Shaping a nanobody against transcription factor E

The starting design is a nanobody that sits with all three of its binding loops, the CDRs, against a mostly helical surface of transcription factor E from Methanocaldococcus jannaschii. Every structure and binding effect described here is a computational prediction, not a measurement.

Target sequence: MLNDPLVQEVLFNIFEGDEKGFEVIDVLLEKGETTEEEIAKELGVKLNVVRKLLYKLYDARLVDYKRWKDEDTNWYSYTWLPTLEKLPYVVKKKINELIKDLEKKLEFEKNNMFFFCPNCNVRFTFEEAMDYGFSCPGCGNMLQEFDNSELIKDLEEQIKFLKEELKNNPFLK

Starting nanobody: QLQLVESGGGLVQAGGSMRLSCAASRNITKYVMGWHRQAPGKQRELVAKIFSKFTFYADSVKGRFTISRDNTKNTVYLQMNSLKVEDTAVYYCAARDGLPQWEYWGQGTQVTVSS

Folding the sequences together gives this model.
């Protein structure tokens, strides 16, 4: 499950590039239900780092929590537990969202001509470039035609790959 | 904006080794980094990628190529061993920060493997 390259990349995306998220998952799988303090102690990191990662996992529905209210103090205590049986559905949903986003980008790229400023490294649609008289609004340099054919090929290949993963990957069936 | 600059390409005999470097203009820890190549008359193809502790390789280079990175130097490497004539291509460094679409590209470095 966690050894699948696509699953690993989806998790990395959920963590917004914070690789300590994989370590948080490992502690949860080893200990089952535990506290954010115990995770932070095990990993040797600040409590806030663990908390942020747990909230990202919770928003993705890959962990859940239990809480208890102390009637004397009105404080809540929290324990966290993994819900990784939901991982196939979470990954599948994310892949479908990515496909939709990529298809929107592909349609935009296919339906427009582009110009760019190599000095500012900024792209404009043909209509935007016309509005600026084909001069970069940031630096005044002449805008150059941008060939987006490689970007279109990349988008088509990524969409094809993701659709084939949804169809053929045993983890996602 | 992330800028990527490749270096280390050149001419090498078949069976030889070469190491490519990709210097990034900022910290690369959060990025998926990759090496692509484009041989004459062929489509650009992913050769290797790295994020966190995980690596991926195209079947054509498994066991011969190794991707690595040094986040303190903002640099990604491609060690290429047992080079074949079919490895001749322009090699591009690329990055993305979460989606499978490669967002940032270097200008490429030529690798030529002679028989």
């Amino acid at each position: 499950m966690l050894n699948d390259p696509l699953v690993q990349e989806v998790l990395f995306n959920i963590f917004e590039g914070d690789e300590k998220g994989f370590e948080v998952i490992d502690v949860l799988l080893e200990k089952g239900e535990t506290t954010e303090e115990e995770i932070a102690k095990e990993l040797g990191v600040k409590l806030n780092v663990v908390r942020k990662l747990l909230y990202k996992l919770y928003d993705a529905r890959l962990v859940d929590y239990k809480r208890w209210k102390d009637e004397d103090t009105n404080w809540y205590s929290y324990t966290w537990l993994p819900t990784l049986e939901k991982l196939p559905y979470v990954v599948k949903k994310k892949i479908n969202e990515l496909i939709k986003d990529l298809e929107k980008k592909l349609e935009f790229e296919k339906n427009n001509m582009f110009f760019f400023c190599p000095n500012c490294n900024v792209r404009f649609t043909f209509e935007e470039a016309m509005d600026y008289g084909f001069s970069c609004p940031g630096c005044g340099n002449m805008l150059q035609e941008f060939d987006n054919s490689e970007l279109i090929k990349d988008l088509e290949e990524q969409i094809k790959f993701l659709k084939e993963e949804l169809k053929n990957n045993p983890f996602l069936k | 904006q992330l800028q990527l600059v490749e270096s280390g390409g050149g001419l090498v005999q078949a069976g030889g080794s070469m190491r490519l470097s990709c210097a990034a203009s900022r910290n690369i820890t959060k990025y998926v980094m990759g090496w692509h190549r484009q041989a004459p008359g062929k489509q650009r193809e992913l050769v290797a990628k790295i994020f966190s502790k995980f690596t991926f390789y195209a079947d054509s280079v498994k066991g011969r190529f190794t991707i690595s990175r040094d986040n303190t130097k903002n640099t990604v490497y491609l060690q290429m061993n047992s080079l074949k004539v079919e490895d001749t291509a322009v090699y591009y460094c690329a990055a993305r920060d979460g989606l499978p679409q490669w967002e940032y590209w270097g200008q490429g470095t030529q690798v030529t493997v002679s028989s």

Residues are numbered sequentially along each chain, without an antibody numbering scheme. In CDR1, Lys30 and Val32 rest on the target's Gly17 and Phe12. In CDR2, Phe51, Ser52 and Phe54 together cover the target's Gln8, Glu9, Phe12 and Phe22, and Ser52 hydrogen-bonds to its Glu19. The binder's Lys49 and Arg96 form salt bridges with target Glu9, while Leu99, Pro100 and Gln101 of CDR3 meet target Leu98, Leu102 and Leu155, respectively. Each step mutates the best design so far, the incumbent, and is judged against it.

1. Is the Phe54Leu variant a weaker or stronger partner for the target? Far weaker, the prediction says. In the incumbent, this CDR2 phenylalanine lies against target Gln8 and Phe22, whereas the leucine variant cannot be placed reliably on the target. Leucine is still hydrophobic, so the missing feature may be a broad, flat ring to set against Phe22. The starting design remains the incumbent.

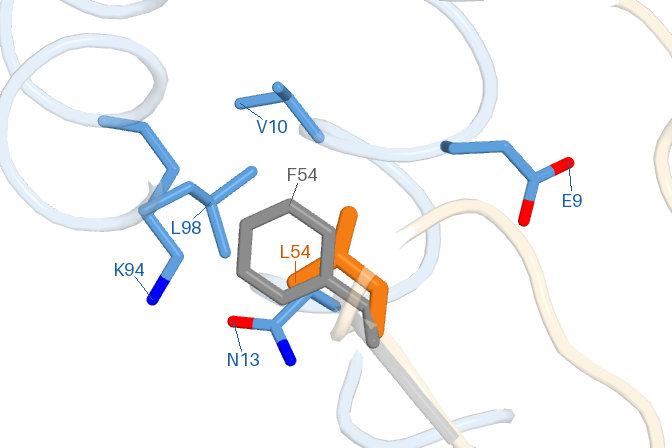
Phe54Leu, with the incumbent overlaid on the variant's pose, showing the old side chain in gray, the new one in orange and target Glu9, Val10, Asn13, Lys94 and Leu98 in blue. Throughout, dashed lines are the polar contacts of just the one model drawn; only those that persist from model to model count as bonds in the text.

2. Can you tell whether Gly98Thr + Leu99Trp loses or gains affinity relative to the incumbent? It gains predicted affinity. In CDR3, Thr98 only grazes target Asn13, as glycine does. Where Leu99 meets target Leu98, the larger Trp99 also reaches Leu6, Glu9, Val10 and Leu162, and hydrogen-bonds to Glu9. Fuller coverage of this largely hydrophobic patch is a plausible reason, though neither mutation is tested alone. Both are carried forward.

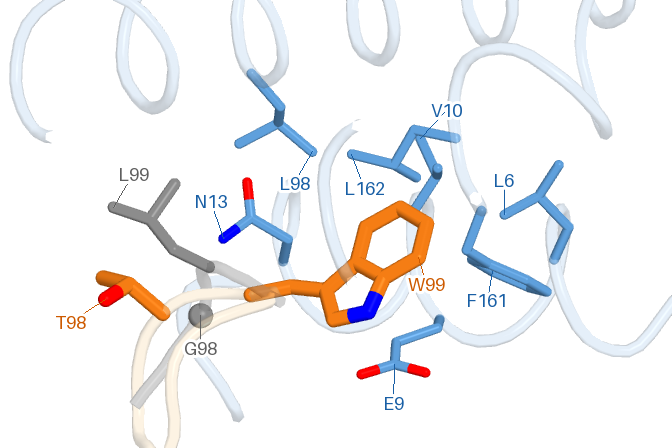
Gly98Thr + Leu99Trp among target Leu6, Glu9, Val10, Asn13, Leu98 and Leu162.

3. Is the Lys30Asn variant a stronger binder? No, it is predicted to be weaker. Either CDR1 side chain rests on target Gly17, and the variant even adds contacts, including a salt bridge from binder Lys53 to target Asp26. The contacts therefore do not explain the loss, although a positive charge may suit the acidic residues flanking Gly17. Lys30 stays.

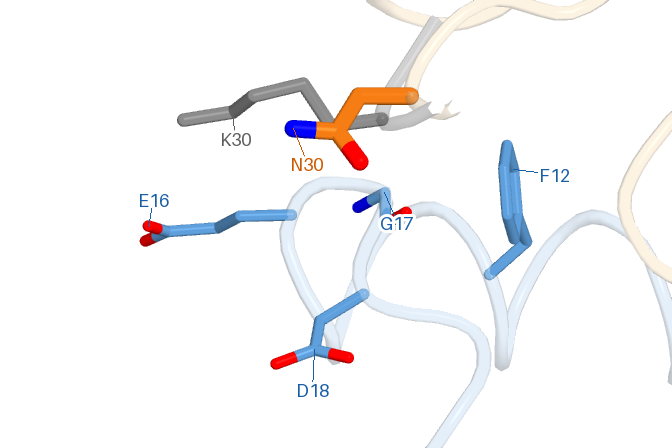
Lys30Asn beside target Phe12, Glu16, Gly17 and Asp18.

4. Does Phe54Tyr improve binding to the target? No, it makes computed binding far worse. Tyrosine adds only a hydroxyl to the ring that lies on target Gln8 and Phe22, yet no dependable binding arrangement emerges. A polar group can be costly to bury, which may matter in this particular design, but there are no trustworthy new contacts to confirm that. The incumbent stands.

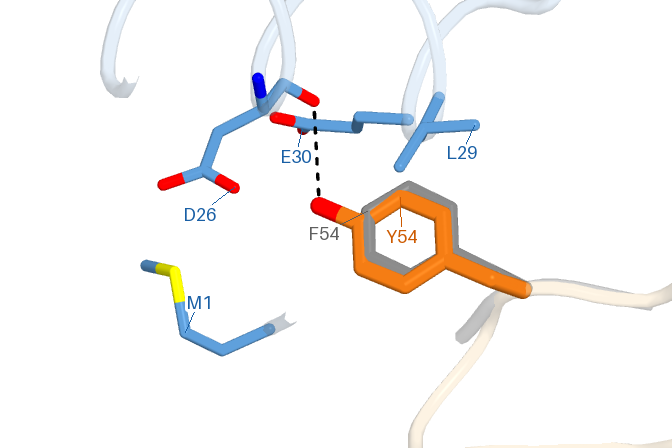
Phe54Tyr, with the incumbent overlaid on the variant's pose and target Met1, Asp26, Leu29 and Glu30 drawn.

5. If the incumbent acquires Lys53Gly + Phe54Tyr + Phe56Val, which way does binding move? Sharply downward, by prediction. Beforehand, Lys53 skims target Glu19 and Asp26, Phe54 covers Gln8 and Phe22, and Phe56 leans on Pro5. Afterward, the nanobody's placement is uncertain. Since Phe54Tyr alone does similar harm, the other CDR2 mutations cannot be blamed individually, and none is kept.

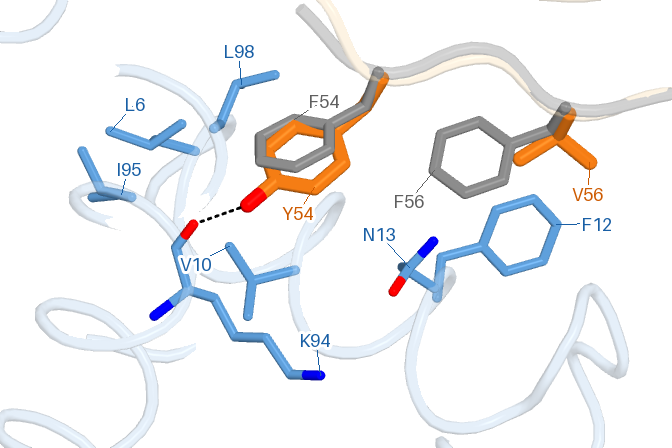
Phe54Tyr + Phe56Val in an overlay of the two binders, with target Leu6, Val10, Phe12, Asn13, Ile95 and Leu98.

6. Is the Phe54Thr variant a weaker or stronger partner? Much weaker, it appears from the computation. Short, branched and partly polar, threonine probably cannot replace the ring's surface against target Gln8 and Phe22, and the modelled complex is again unreliable. Together with the leucine result, this suggests a preference for an aromatic side chain. Phe54 stays.

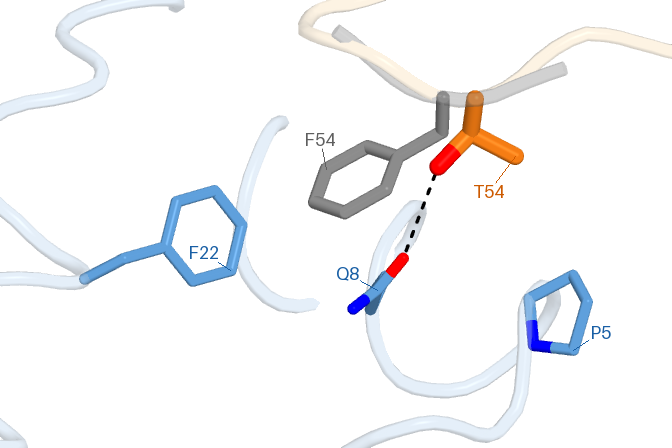
Phe54Thr with target Pro5, Gln8 and Phe22.

7. Would you say that Gln101Tyr loses or gains affinity? Neither, as far as the prediction can tell. In the incumbent's CDR3, Gln101 touches target Lys105 and Leu155 and hydrogen-bonds to the lysine. Tyrosine keeps both neighbors and adds Leu151, but gives up that hydrogen bond. The exchange may roughly balance, and the incumbent is unchanged.

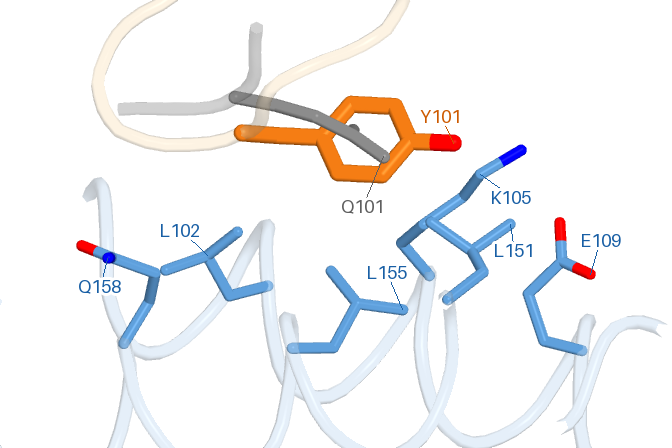
Gln101Tyr near target Leu102, Lys105, Leu151, Leu155 and Gln158.

8. Is the Phe54Tyr + Phe56Val + Trp99Phe variant a stronger binder? No, it is expected to bind about as well. Tyr54 keeps the contacts with target Gln8 and Phe22, and Val56 still reaches Pro5. Phe99 retains most of the tryptophan's packing but loses target Val10 and the hydrogen bond to Glu9. Tyrosine at 54 is thus tolerated in this combination despite its heavy cost alone, a difference the contacts leave unexplained. None of these mutations is adopted.

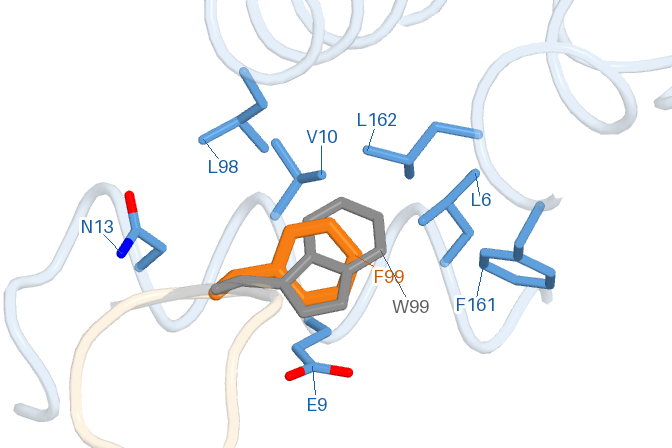
Trp99Phe among target Leu6, Glu9, Val10, Leu98 and Leu162.

9. Does Thr98Ala + Trp99Leu + Pro100Leu improve binding? Yes, in the prediction. Ala98, like threonine, only brushes target Asn13. Leu99 holds Glu9 and Val10 and adds Asn13, but surrenders the hydrogen bond and target Leu6, Leu98 and Leu162. Meanwhile, position 100 moves from target Leu102 and Gln158 onto Leu6, Glu9 and Leu98. The neighboring leucines seem to share the tryptophan's former job, perhaps helped by removing proline's backbone constraint. All three mutations enter the incumbent, and the credit belongs to the set.

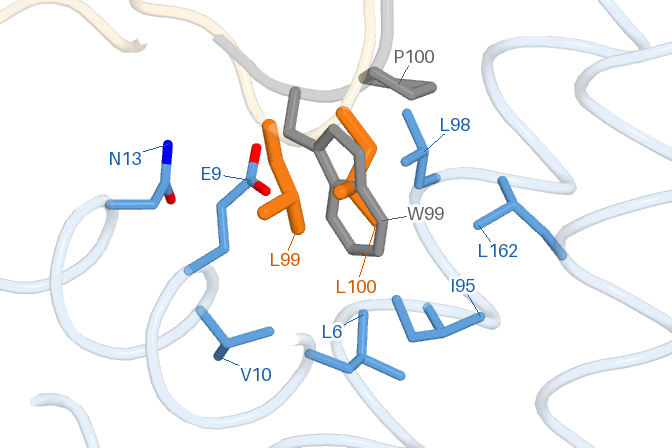
Trp99Leu + Pro100Leu with target Leu6, Glu9, Val10, Asn13, Ile95 and Leu98.

10. Suppose the incumbent acquires Phe51Tyr: where does binding go? Probably nowhere, as the prediction is about level. Both rings lie against target Gln8, Glu9 and Phe12, and tyrosine adds a hydrogen bond to the Glu9 backbone. That bond may merely repay the cost of taking the hydroxyl out of water, and some packing by binder Val32 and Leu100 is lost. Phe51 is retained in CDR2.

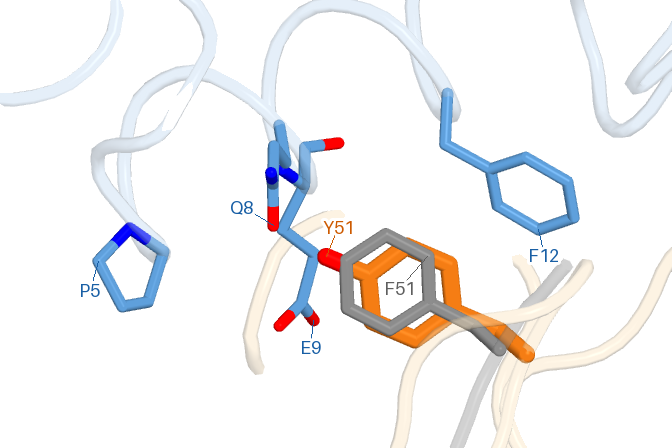
Phe51Tyr beside target Pro5, Gln8, Glu9 and Phe12.

11. Does Val32Trp + Ser52Gly + Phe54Tyr make a weaker or stronger partner? A far weaker one, as modelled. In the incumbent, Val32 meets target Glu9 and Phe12, Ser52 touches Phe12 and Phe22 while hydrogen-bonding to Glu19, and Phe54 covers Gln8 and Phe22. The variant has no convincing docked position. Crowding by tryptophan, loss of the serine hydroxyl and the context-sensitive tyrosine could each contribute. The incumbent holds.

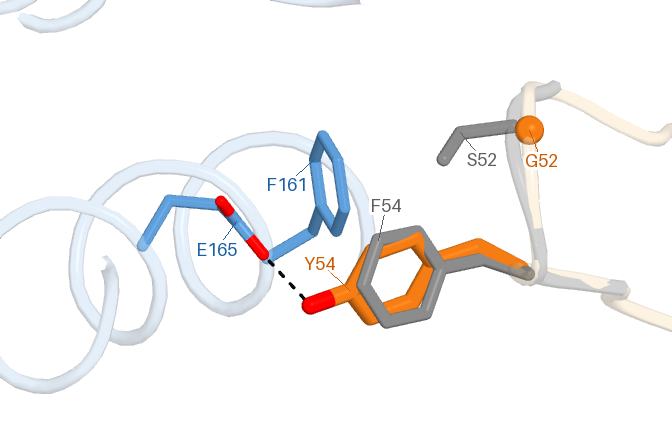
Ser52Gly + Phe54Tyr in an overlay of the two binders, with target Phe161 and Glu165.

12. Can you say whether Thr29Tyr loses or gains affinity? Neither gain nor loss is predicted. This CDR1 position makes only glancing contact with target Phe12 and Gly17 whichever residue it holds, so the larger ring seems to find little to engage. Its neighbor Lys30 slips off Gly17 with no evident net cost. Thr29 stays.

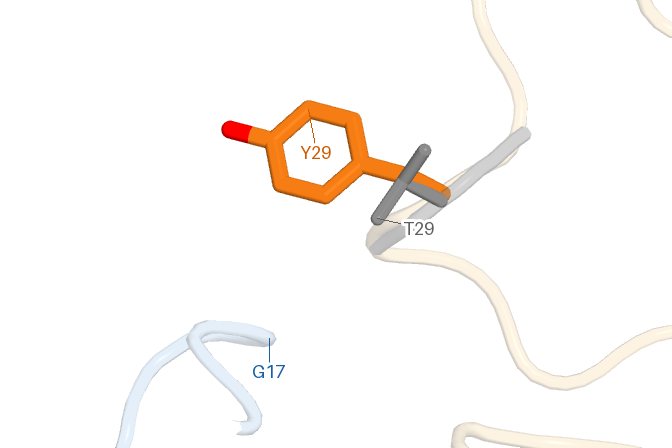
Thr29Tyr near target Gly17.

13. Is the Lys30Leu + Phe56Ser + Arg96Asn variant a stronger binder? No, it is computed to be far weaker. The mutations replace the lysine on target Gly17, the ring on Pro5 and the CDR3 arginine paired with Glu9, and no credible complex results. Asparagine cannot form that salt bridge, which makes it a reasonable suspect, but its effect is not separated from the others. All three are discarded.

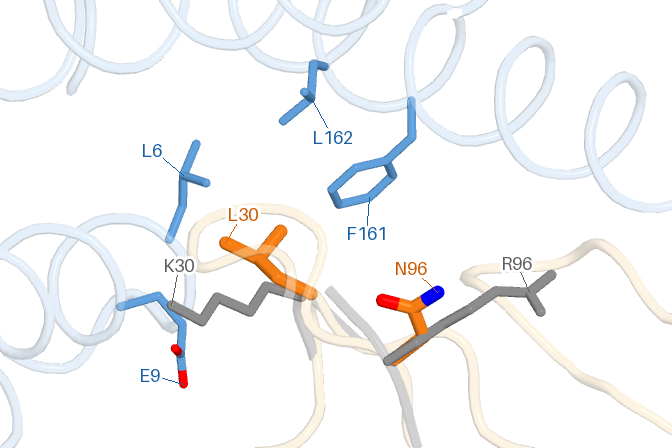
Lys30Leu + Arg96Asn in an overlay of the two binders, with target Leu6, Glu9, Phe161 and Leu162.

14. Does Gln101Pro improve binding to the target? Yes, predicted binding improves. The incumbent's Gln101 lies on target Leu98 and Leu102, whereas proline fits against Leu102, Asp154, Leu155 and Gln158. Its compact ring may also steady CDR3. Elsewhere, binder Arg44, Lys53 and Arg69 gain salt bridges to target Glu150, Asp26 and Glu19, respectively, while Ser52 leaves target Phe12 and Leu100 leaves target Leu6. The benefit may therefore involve a wider resettling of the nanobody. Pro101 is kept.

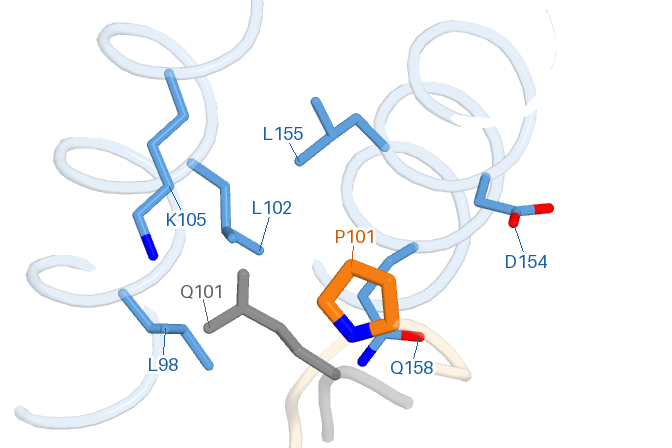
Gln101Pro among target Leu98, Leu102, Asp154, Leu155 and Gln158.

The best design overall differs from the start by Gly98Ala + Pro100Leu + Gln101Pro. It is predicted to bind far better, and its interface is modelled with confidence.

Final nanobody: QLQLVESGGGLVQAGGSMRLSCAASRNITKYVMGWHRQAPGKQRELVAKIFSKFTFYADSVKGRFTISRDNTKNTVYLQMNSLKVEDTAVYYCAARDALLPWEYWGQGTQVTVSS

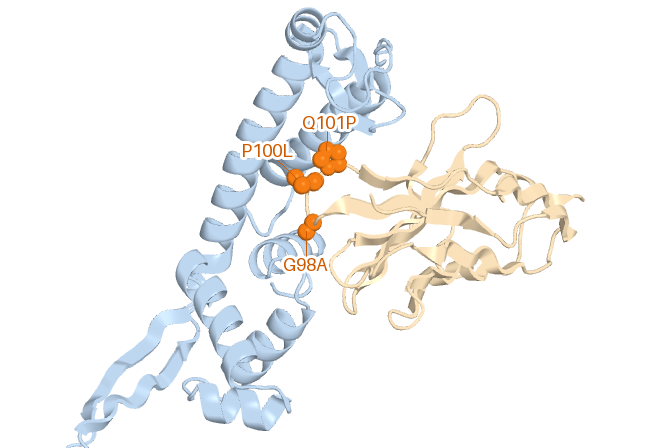
The whole final complex, with the target pale blue, the nanobody pale orange and the side chains that differ from the start as orange spheres.

For this target, the predictions favor an aromatic CDR2 against its Gln8, Phe12 and Phe22. Binder position 54 is safest as phenylalanine, while 51 accepts phenylalanine or tyrosine. They also favor a hydrophobic CDR3, best as Ala98, Leu99, Leu100 and Pro101 together, over the surface that includes target Val10, Ile95, Leu98, Leu102 and Leu155. Around these patches, the best design sets positive side chains against acidic ones, notably binder Lys49 and Arg96 against target Glu9, and keeps the small Val32 and Ser52, although none of these four is tested alone.

The predictions argue against leucine or threonine at 54 and asparagine at 30, and they make tyrosine at 54 a risk that depends on the accompanying mutations. Replacing Lys30, Phe56 and Arg96 together is also disfavored, and tyrosine at 29, 51 or 101 brings no expected gain.